# Side-chain swaps in a minibinder against a Duganella DUF1311 protein

The target is a DUF1311 domain-containing protein from Duganella, possibly just one domain of it: MRQTPRDVLPINHIRRASCIAMFLTSLVPGFSFGADECDKSFPDHMSEVQCINQLNKKLDDELNIAYKAALVVRPEKDQWDIRKNSEQLRKSQRAWLKFKEENCALIGGLEGGSNLSVSEFDSRCLQEETIARTKFLRRIANGEFGG

The starting design is a 94-residue minibinder: SPSPEQPEQELQMLQAQLLALENKISRLEREDEYEEEDEEEEDESSGRGSAAAQEASERRAEEIQELAKQKEALSRQARRARQELARLQKRQHT

The site is mostly helical. The binder's first helix runs from the target's Val49, Ile52 and Leu116, past Asp60 and Glu101, to Tyr67, Leu97 and Arg90. Its second helix reaches the target's Asp44 and Met46.

Every structure and effect here comes from computer prediction, with nothing measured. Each candidate is compared with the baseline, the best design up to that point.

## Gln15→Trp/Tyr34→His/Arg82→His

Q: What happens when three interface residues change together?

A: The result is a large predicted loss, with no reliable binding pose. In the baseline, Gln15 touches the target's His45, Val49 and Leu116, Tyr34 hydrogen-bonds to its Gln93 and Arg94, and Arg82 forms a salt bridge with its Asp44. This candidate cannot separate the three effects.

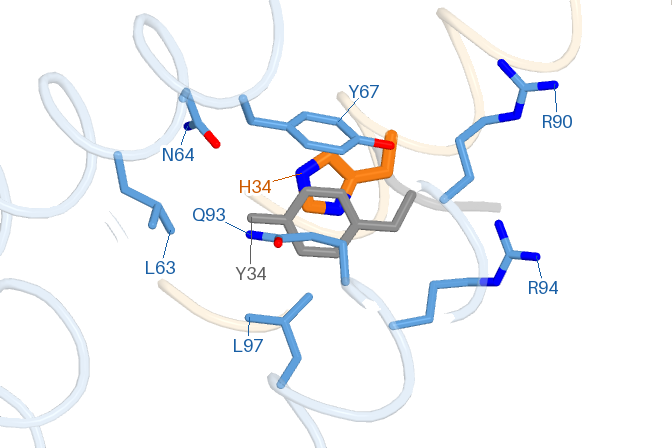
Tyr34→His near the target's Tyr67, Gln93 and Leu97, with the old side chain gray, the new one orange and target residues blue. Dashes in these pictures mark polar contacts in a single prediction; only those that persist from model to model count as bonds in the text.

## Leu19→Phe

Q: How does an aromatic ring fare at position 19?

A: The predicted effect is negative. Leu19 nestles among the target's Val49, Ile52, Ser119 and Glu120. The variant's pose is uncertain, but a rigid ring may fit this spot less well than leucine's branched chain.

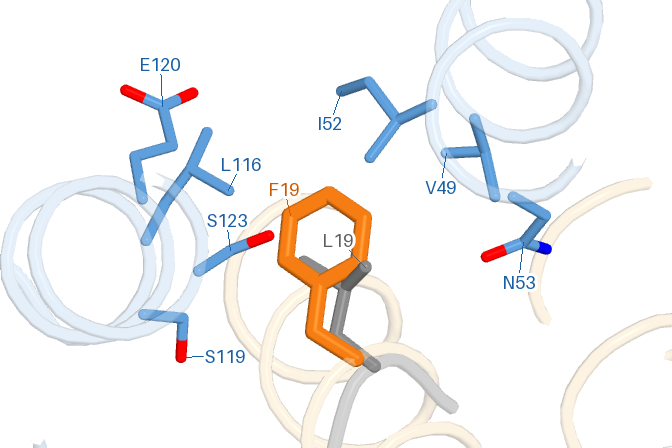
Leu19→Phe beside the target's Val49, Ile52, Ser119 and Glu120.

## Tyr34→His

Q: What does histidine at 34 do alone?

A: This candidate is expected to be a much weaker binder, and it cannot be placed reliably. Tyr34 lies against the target's Tyr67, Gln93 and Leu97. Histidine is shorter and more polar, so it probably cannot supply both that packing and the hydrogen bond to Gln93.

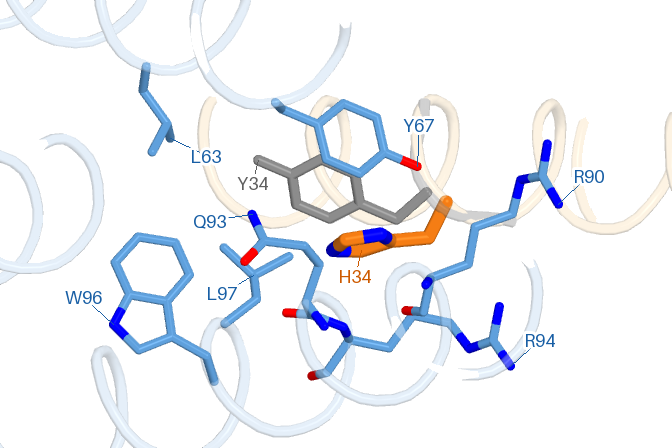
Tyr34→His, overlaid on the earlier design's pose, with the target's Tyr67, Gln93 and Leu97.

## Tyr34→Ser

Q: What about a small side chain with a hydroxyl?

A: Serine gives a predicted loss, again without a trustworthy pose. Its hydroxyl sits close to the backbone, likely too far from the target's Gln93, and it has no ring to cover Leu97.

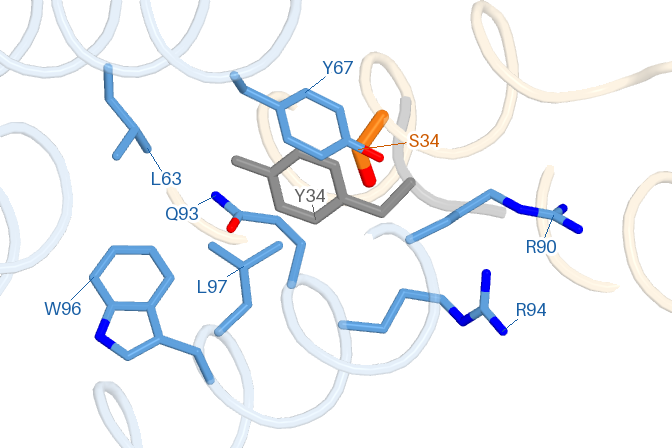
Tyr34→Ser near the target's Tyr67, Gln93 and Leu97.

## Glu33→Arg/Glu35→Met/Glu41→Arg

Q: How does the binder respond to replacing three glutamates?

A: The predicted effect is strongly negative, and the binding mode is unresolved. Glu33 pairs with the target's Lys68 in the baseline, while Glu35 and Glu41 only graze its Arg94 and Arg83. Trading acids for arginines near these positive groups could cause repulsion.

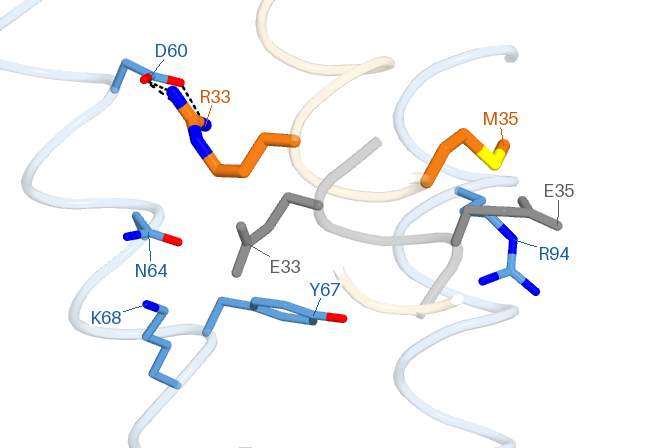
Glu33→Arg and Glu35→Met with the target's Tyr67, Lys68 and Arg94.

## Glu41→Arg

Q: What does this charge reversal do by itself?

A: It brings a predicted loss, with no dependable pose. Glu41's faint contact hardly explains that, though the target's nearby Arg83, Arg90 and Lys91 may disfavor another positive charge.

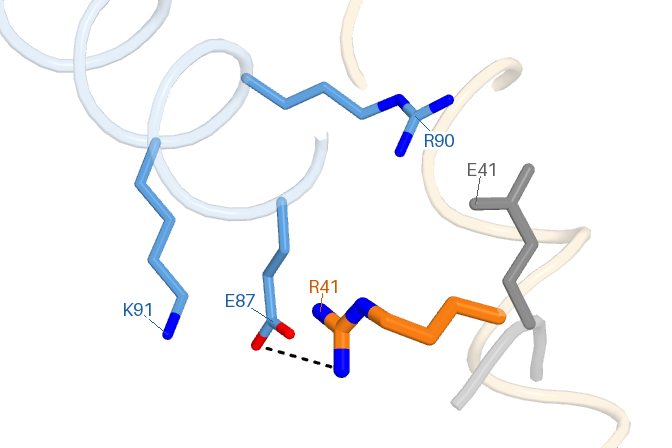
Glu41→Arg near the target's Glu87, Arg90 and Lys91.

## Arg30→Tyr

Q: How does tyrosine compare with arginine at 30?

A: Weaker binding is expected, and the pose is in doubt. Arg30 makes a salt bridge with the target's Asp60, hydrogen-bonds to Asn64 and rests on Leu97. Neutral tyrosine cannot keep the salt bridge, a plausible cause.

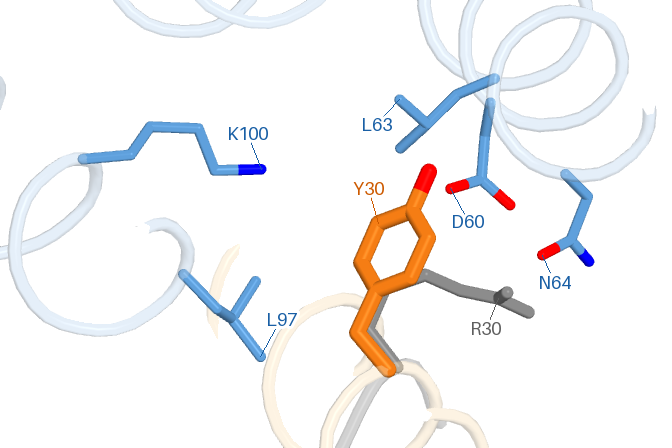
Arg30→Tyr, overlaid on the earlier design's pose, with the target's Asp60, Asn64 and Leu97.

## Gln12→Asn/Arg27→Phe/Glu41→Asp

Q: What comes of two shorter side chains and a new ring?

A: The predicted effect is roughly neutral, so the baseline stays. Asn12 still touches the target's Leu116. Phe27 gives up a salt bridge with the target's Glu101 but lies against Leu97, Lys98 and Glu101, while Asp41 pairs with the target's Arg90. Opposing effects may cancel.

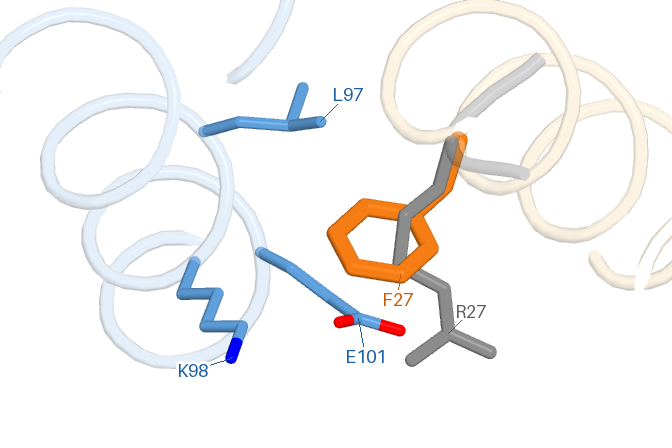
Arg27→Phe beside the target's Leu97, Lys98 and Glu101.

## Arg27→Tyr

Q: What does tyrosine do at 27?

A: It delivers a predicted gain and enters the baseline. The salt bridge with the target's Glu101 goes, but the ring touches both Glu101 and Leu97, suggesting that covering this surface is worth more than the charge pair. Elsewhere, the binder's Ala16 gains a backbone hydrogen bond to the target's Ser119, while Tyr34 loses its bond to the target's Arg94.

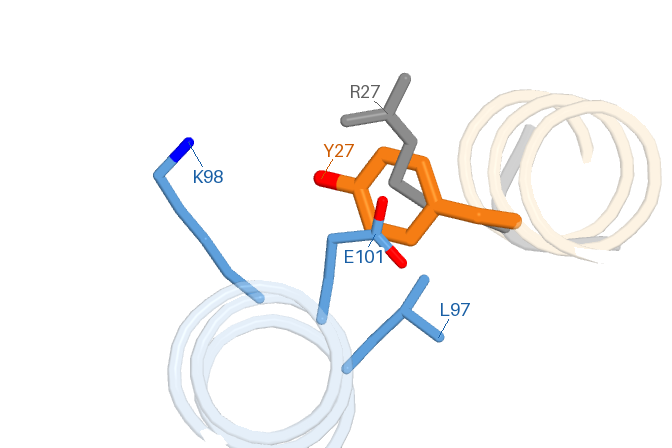
Arg27→Tyr against the target's Leu97, Lys98 and Glu101.

## Ala16→Gly

Q: What follows from removing one methyl group?

A: The candidate is expected to be a stronger binder, and Gly16 is carried forward. Alanine's contacts with the target's Asn115 and Leu116 vanish, while the bond to Ser119 holds. The binder gains hydrogen bonds from Met13 to the target's Asn115 and from Asn23 to its Asn56. Glycine usually destabilizes helices, but here it may allow a closer approach.

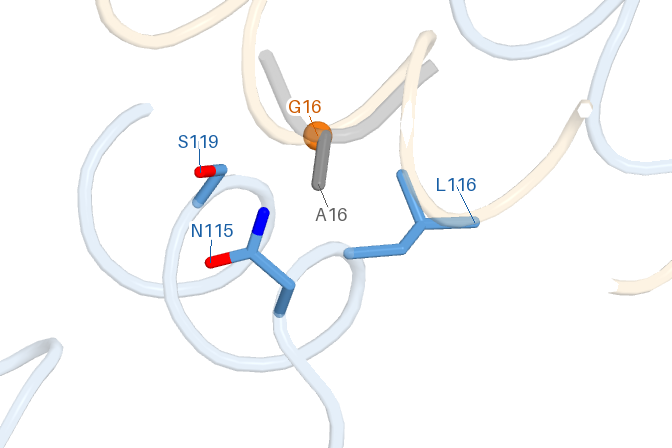
Ala16→Gly beside the target's Asn115, Leu116 and Ser119.

## Leu19→Phe, with Gly16 and Tyr27

Q: How does phenylalanine fare on the updated baseline?

A: The predicted loss is large. Phe19 keeps leucine's target neighbors and adds Leu116, yet the new hydrogen bonds from the binder's Met13 and Asn23 both disappear. The bulkier ring may prop the helix away from the target.

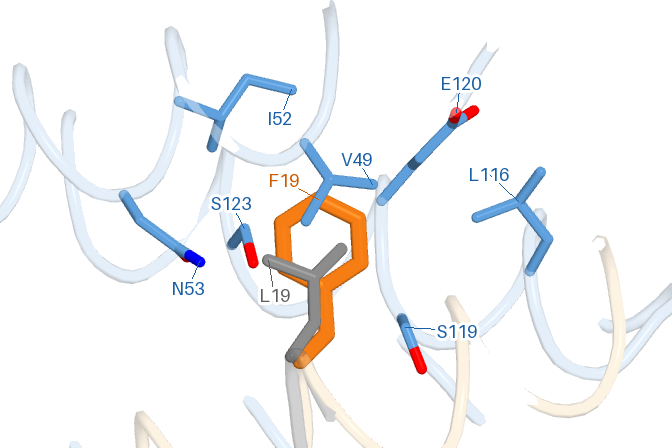
Leu19→Phe among the target's Val49, Ile52, Leu116 and Ser119.

## Arg30→Met

Q: What if position 30 is long and flexible but uncharged?

A: The predicted effect is negative. Met30 touches the target's Asp60, Leu63 and Leu97 but loses arginine's salt bridge and hydrogen bond. The binder's Tyr34 picks up the target's Asn64, while its Met13, Glu37 and Asp38 each lose a polar link. As with tyrosine, packing seems a poor substitute for the charged tip.

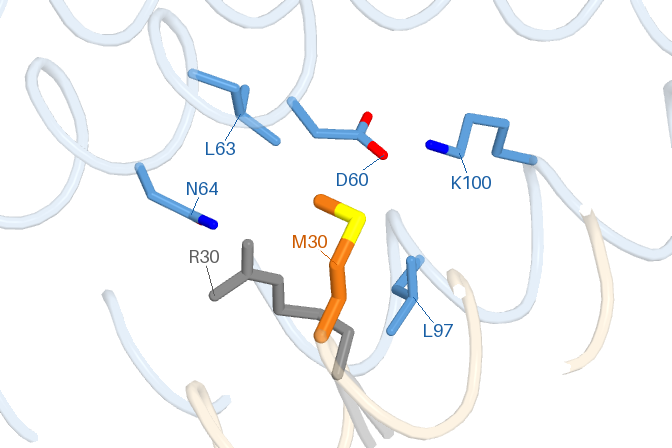
Arg30→Met near the target's Asp60, Leu63, Asn64 and Leu97.

## Tyr27→Val

Q: How does a compact hydrophobic residue do at 27?

A: Valine is a predicted loss. It keeps the target's Leu97 and Glu101 but misses Lys98, which tyrosine now reaches. The binder's Lys24 gains a salt bridge to Glu101, and its Met13 loses the bond to Asn115. The ring's breadth probably matters.

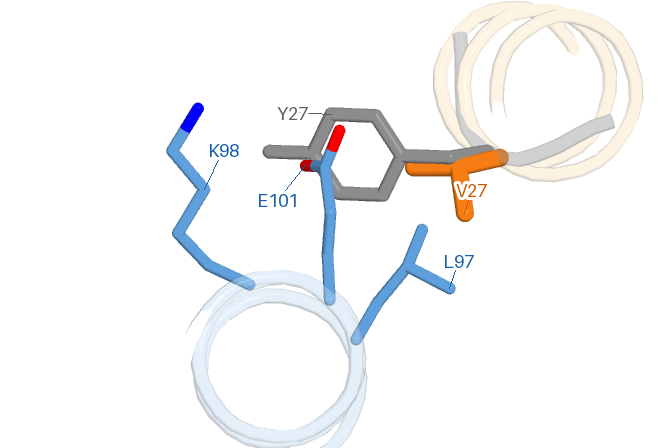
Tyr27→Val beside the target's Leu97, Lys98 and Glu101.

## Gln12→Met/Tyr27→Asn/Glu37→Asp

Q: What do these three swaps do together?

A: Much weaker binding is expected. Met12 still touches the target's Leu116. Asn27 stays on Leu97 and hydrogen-bonds to Glu101 but loses Lys98. The shorter Asp37 keeps the target's Arg90 but drops both the packing and the hydrogen bond to Tyr67. The binder's Met13 also loses its bond to Asn115. No single swap can be blamed.

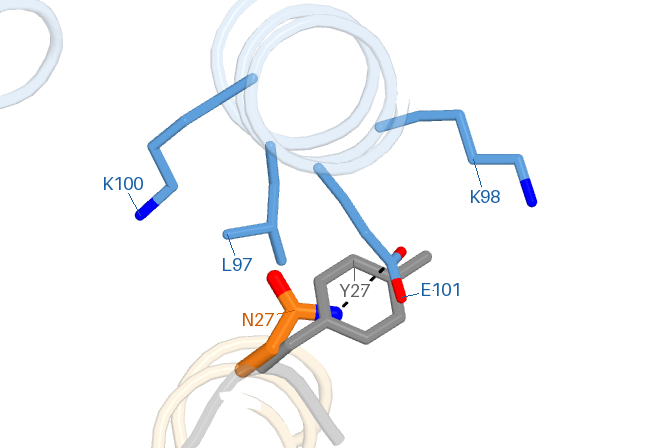
Tyr27→Asn near the target's Leu97, Lys98 and Glu101.

## Met13→Ser/Asp38→Glu/Glu41→Val

Q: What happens when both ends of the contact stretch change?

A: The predicted effect is positive, and all three swaps join the baseline. Ser13 hydrogen-bonds to the target's Asn115, as Met13 did through a backbone bond. Glu38 keeps aspartate's salt bridges with the target's Arg90 and Arg94. Val41 rests on Arg90, without the salt bridge Glu41 has formed there, and Tyr27 slips off the target's Lys98. These contacts do not explain the gain, and no swap is isolated.

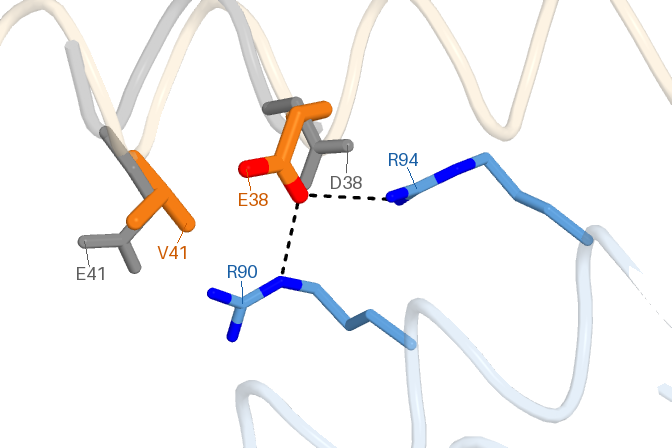
Asp38→Glu and Glu41→Val with the target's Arg90 and Arg94.

## Tyr34→His, on the current baseline

Q: How does histidine fare after these changes?

A: Once again the predicted loss is large and the pose unreliable. Tyr34 touches the target's Tyr67, Gln93, Arg94 and Leu97 and hydrogen-bonds to Gln93, a role the smaller ring apparently cannot fill.

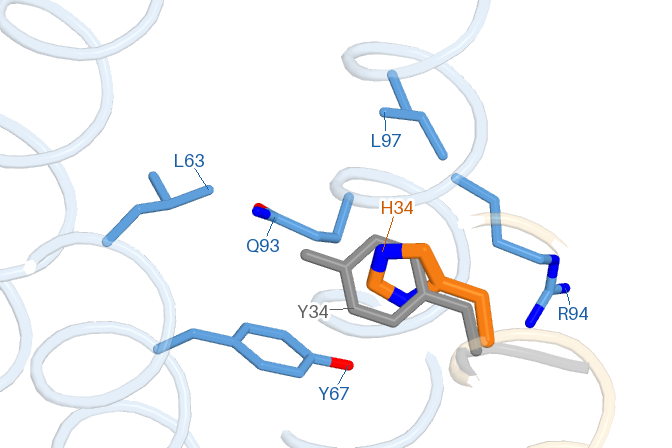
Tyr34→His near the target's Tyr67, Gln93, Arg94 and Leu97.

## The resulting design

The best design carries Met13→Ser/Ala16→Gly/Arg27→Tyr/Asp38→Glu/Glu41→Val. It has a confidently modelled interface and is expected to be a much stronger binder than the start.

Its sequence is: SPSPEQPEQELQSLQGQLLALENKISYLEREDEYEEEEEEVEDESSGRGSAAAQEASERRAEEIQELAKQKEALSRQARRARQELARLQKRQHT

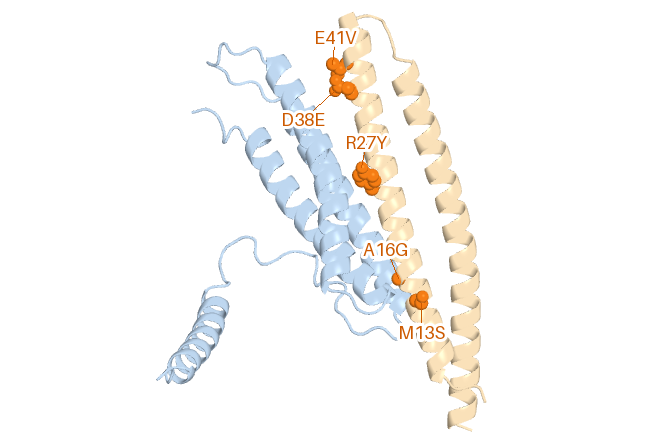
The final complex, with the target pale blue, the binder pale orange and side chains that differ from the start as orange spheres.

## What this target wants

The predictions favor three central binder residues: Tyr34 against the target's Tyr67, Gln93 and Leu97, Arg30 paired with its Asp60 and Asn64, and Tyr27 across its Leu97 and Glu101. At one end, they favor a close fit, with Gly16 by the target's Ser119 and Leu19 against its Val49 and Ile52. At the other, the best design meets the target's Tyr67, Arg90 and Arg94 with the acidic Glu37 and Glu38. Ser13, Glu38 and Val41 are supported only as a set.

The swaps predicted to weaken binding, and so to avoid, are phenylalanine at 19, valine at 27, uncharged tyrosine or methionine at 30, histidine or serine at 34, and arginine at 41.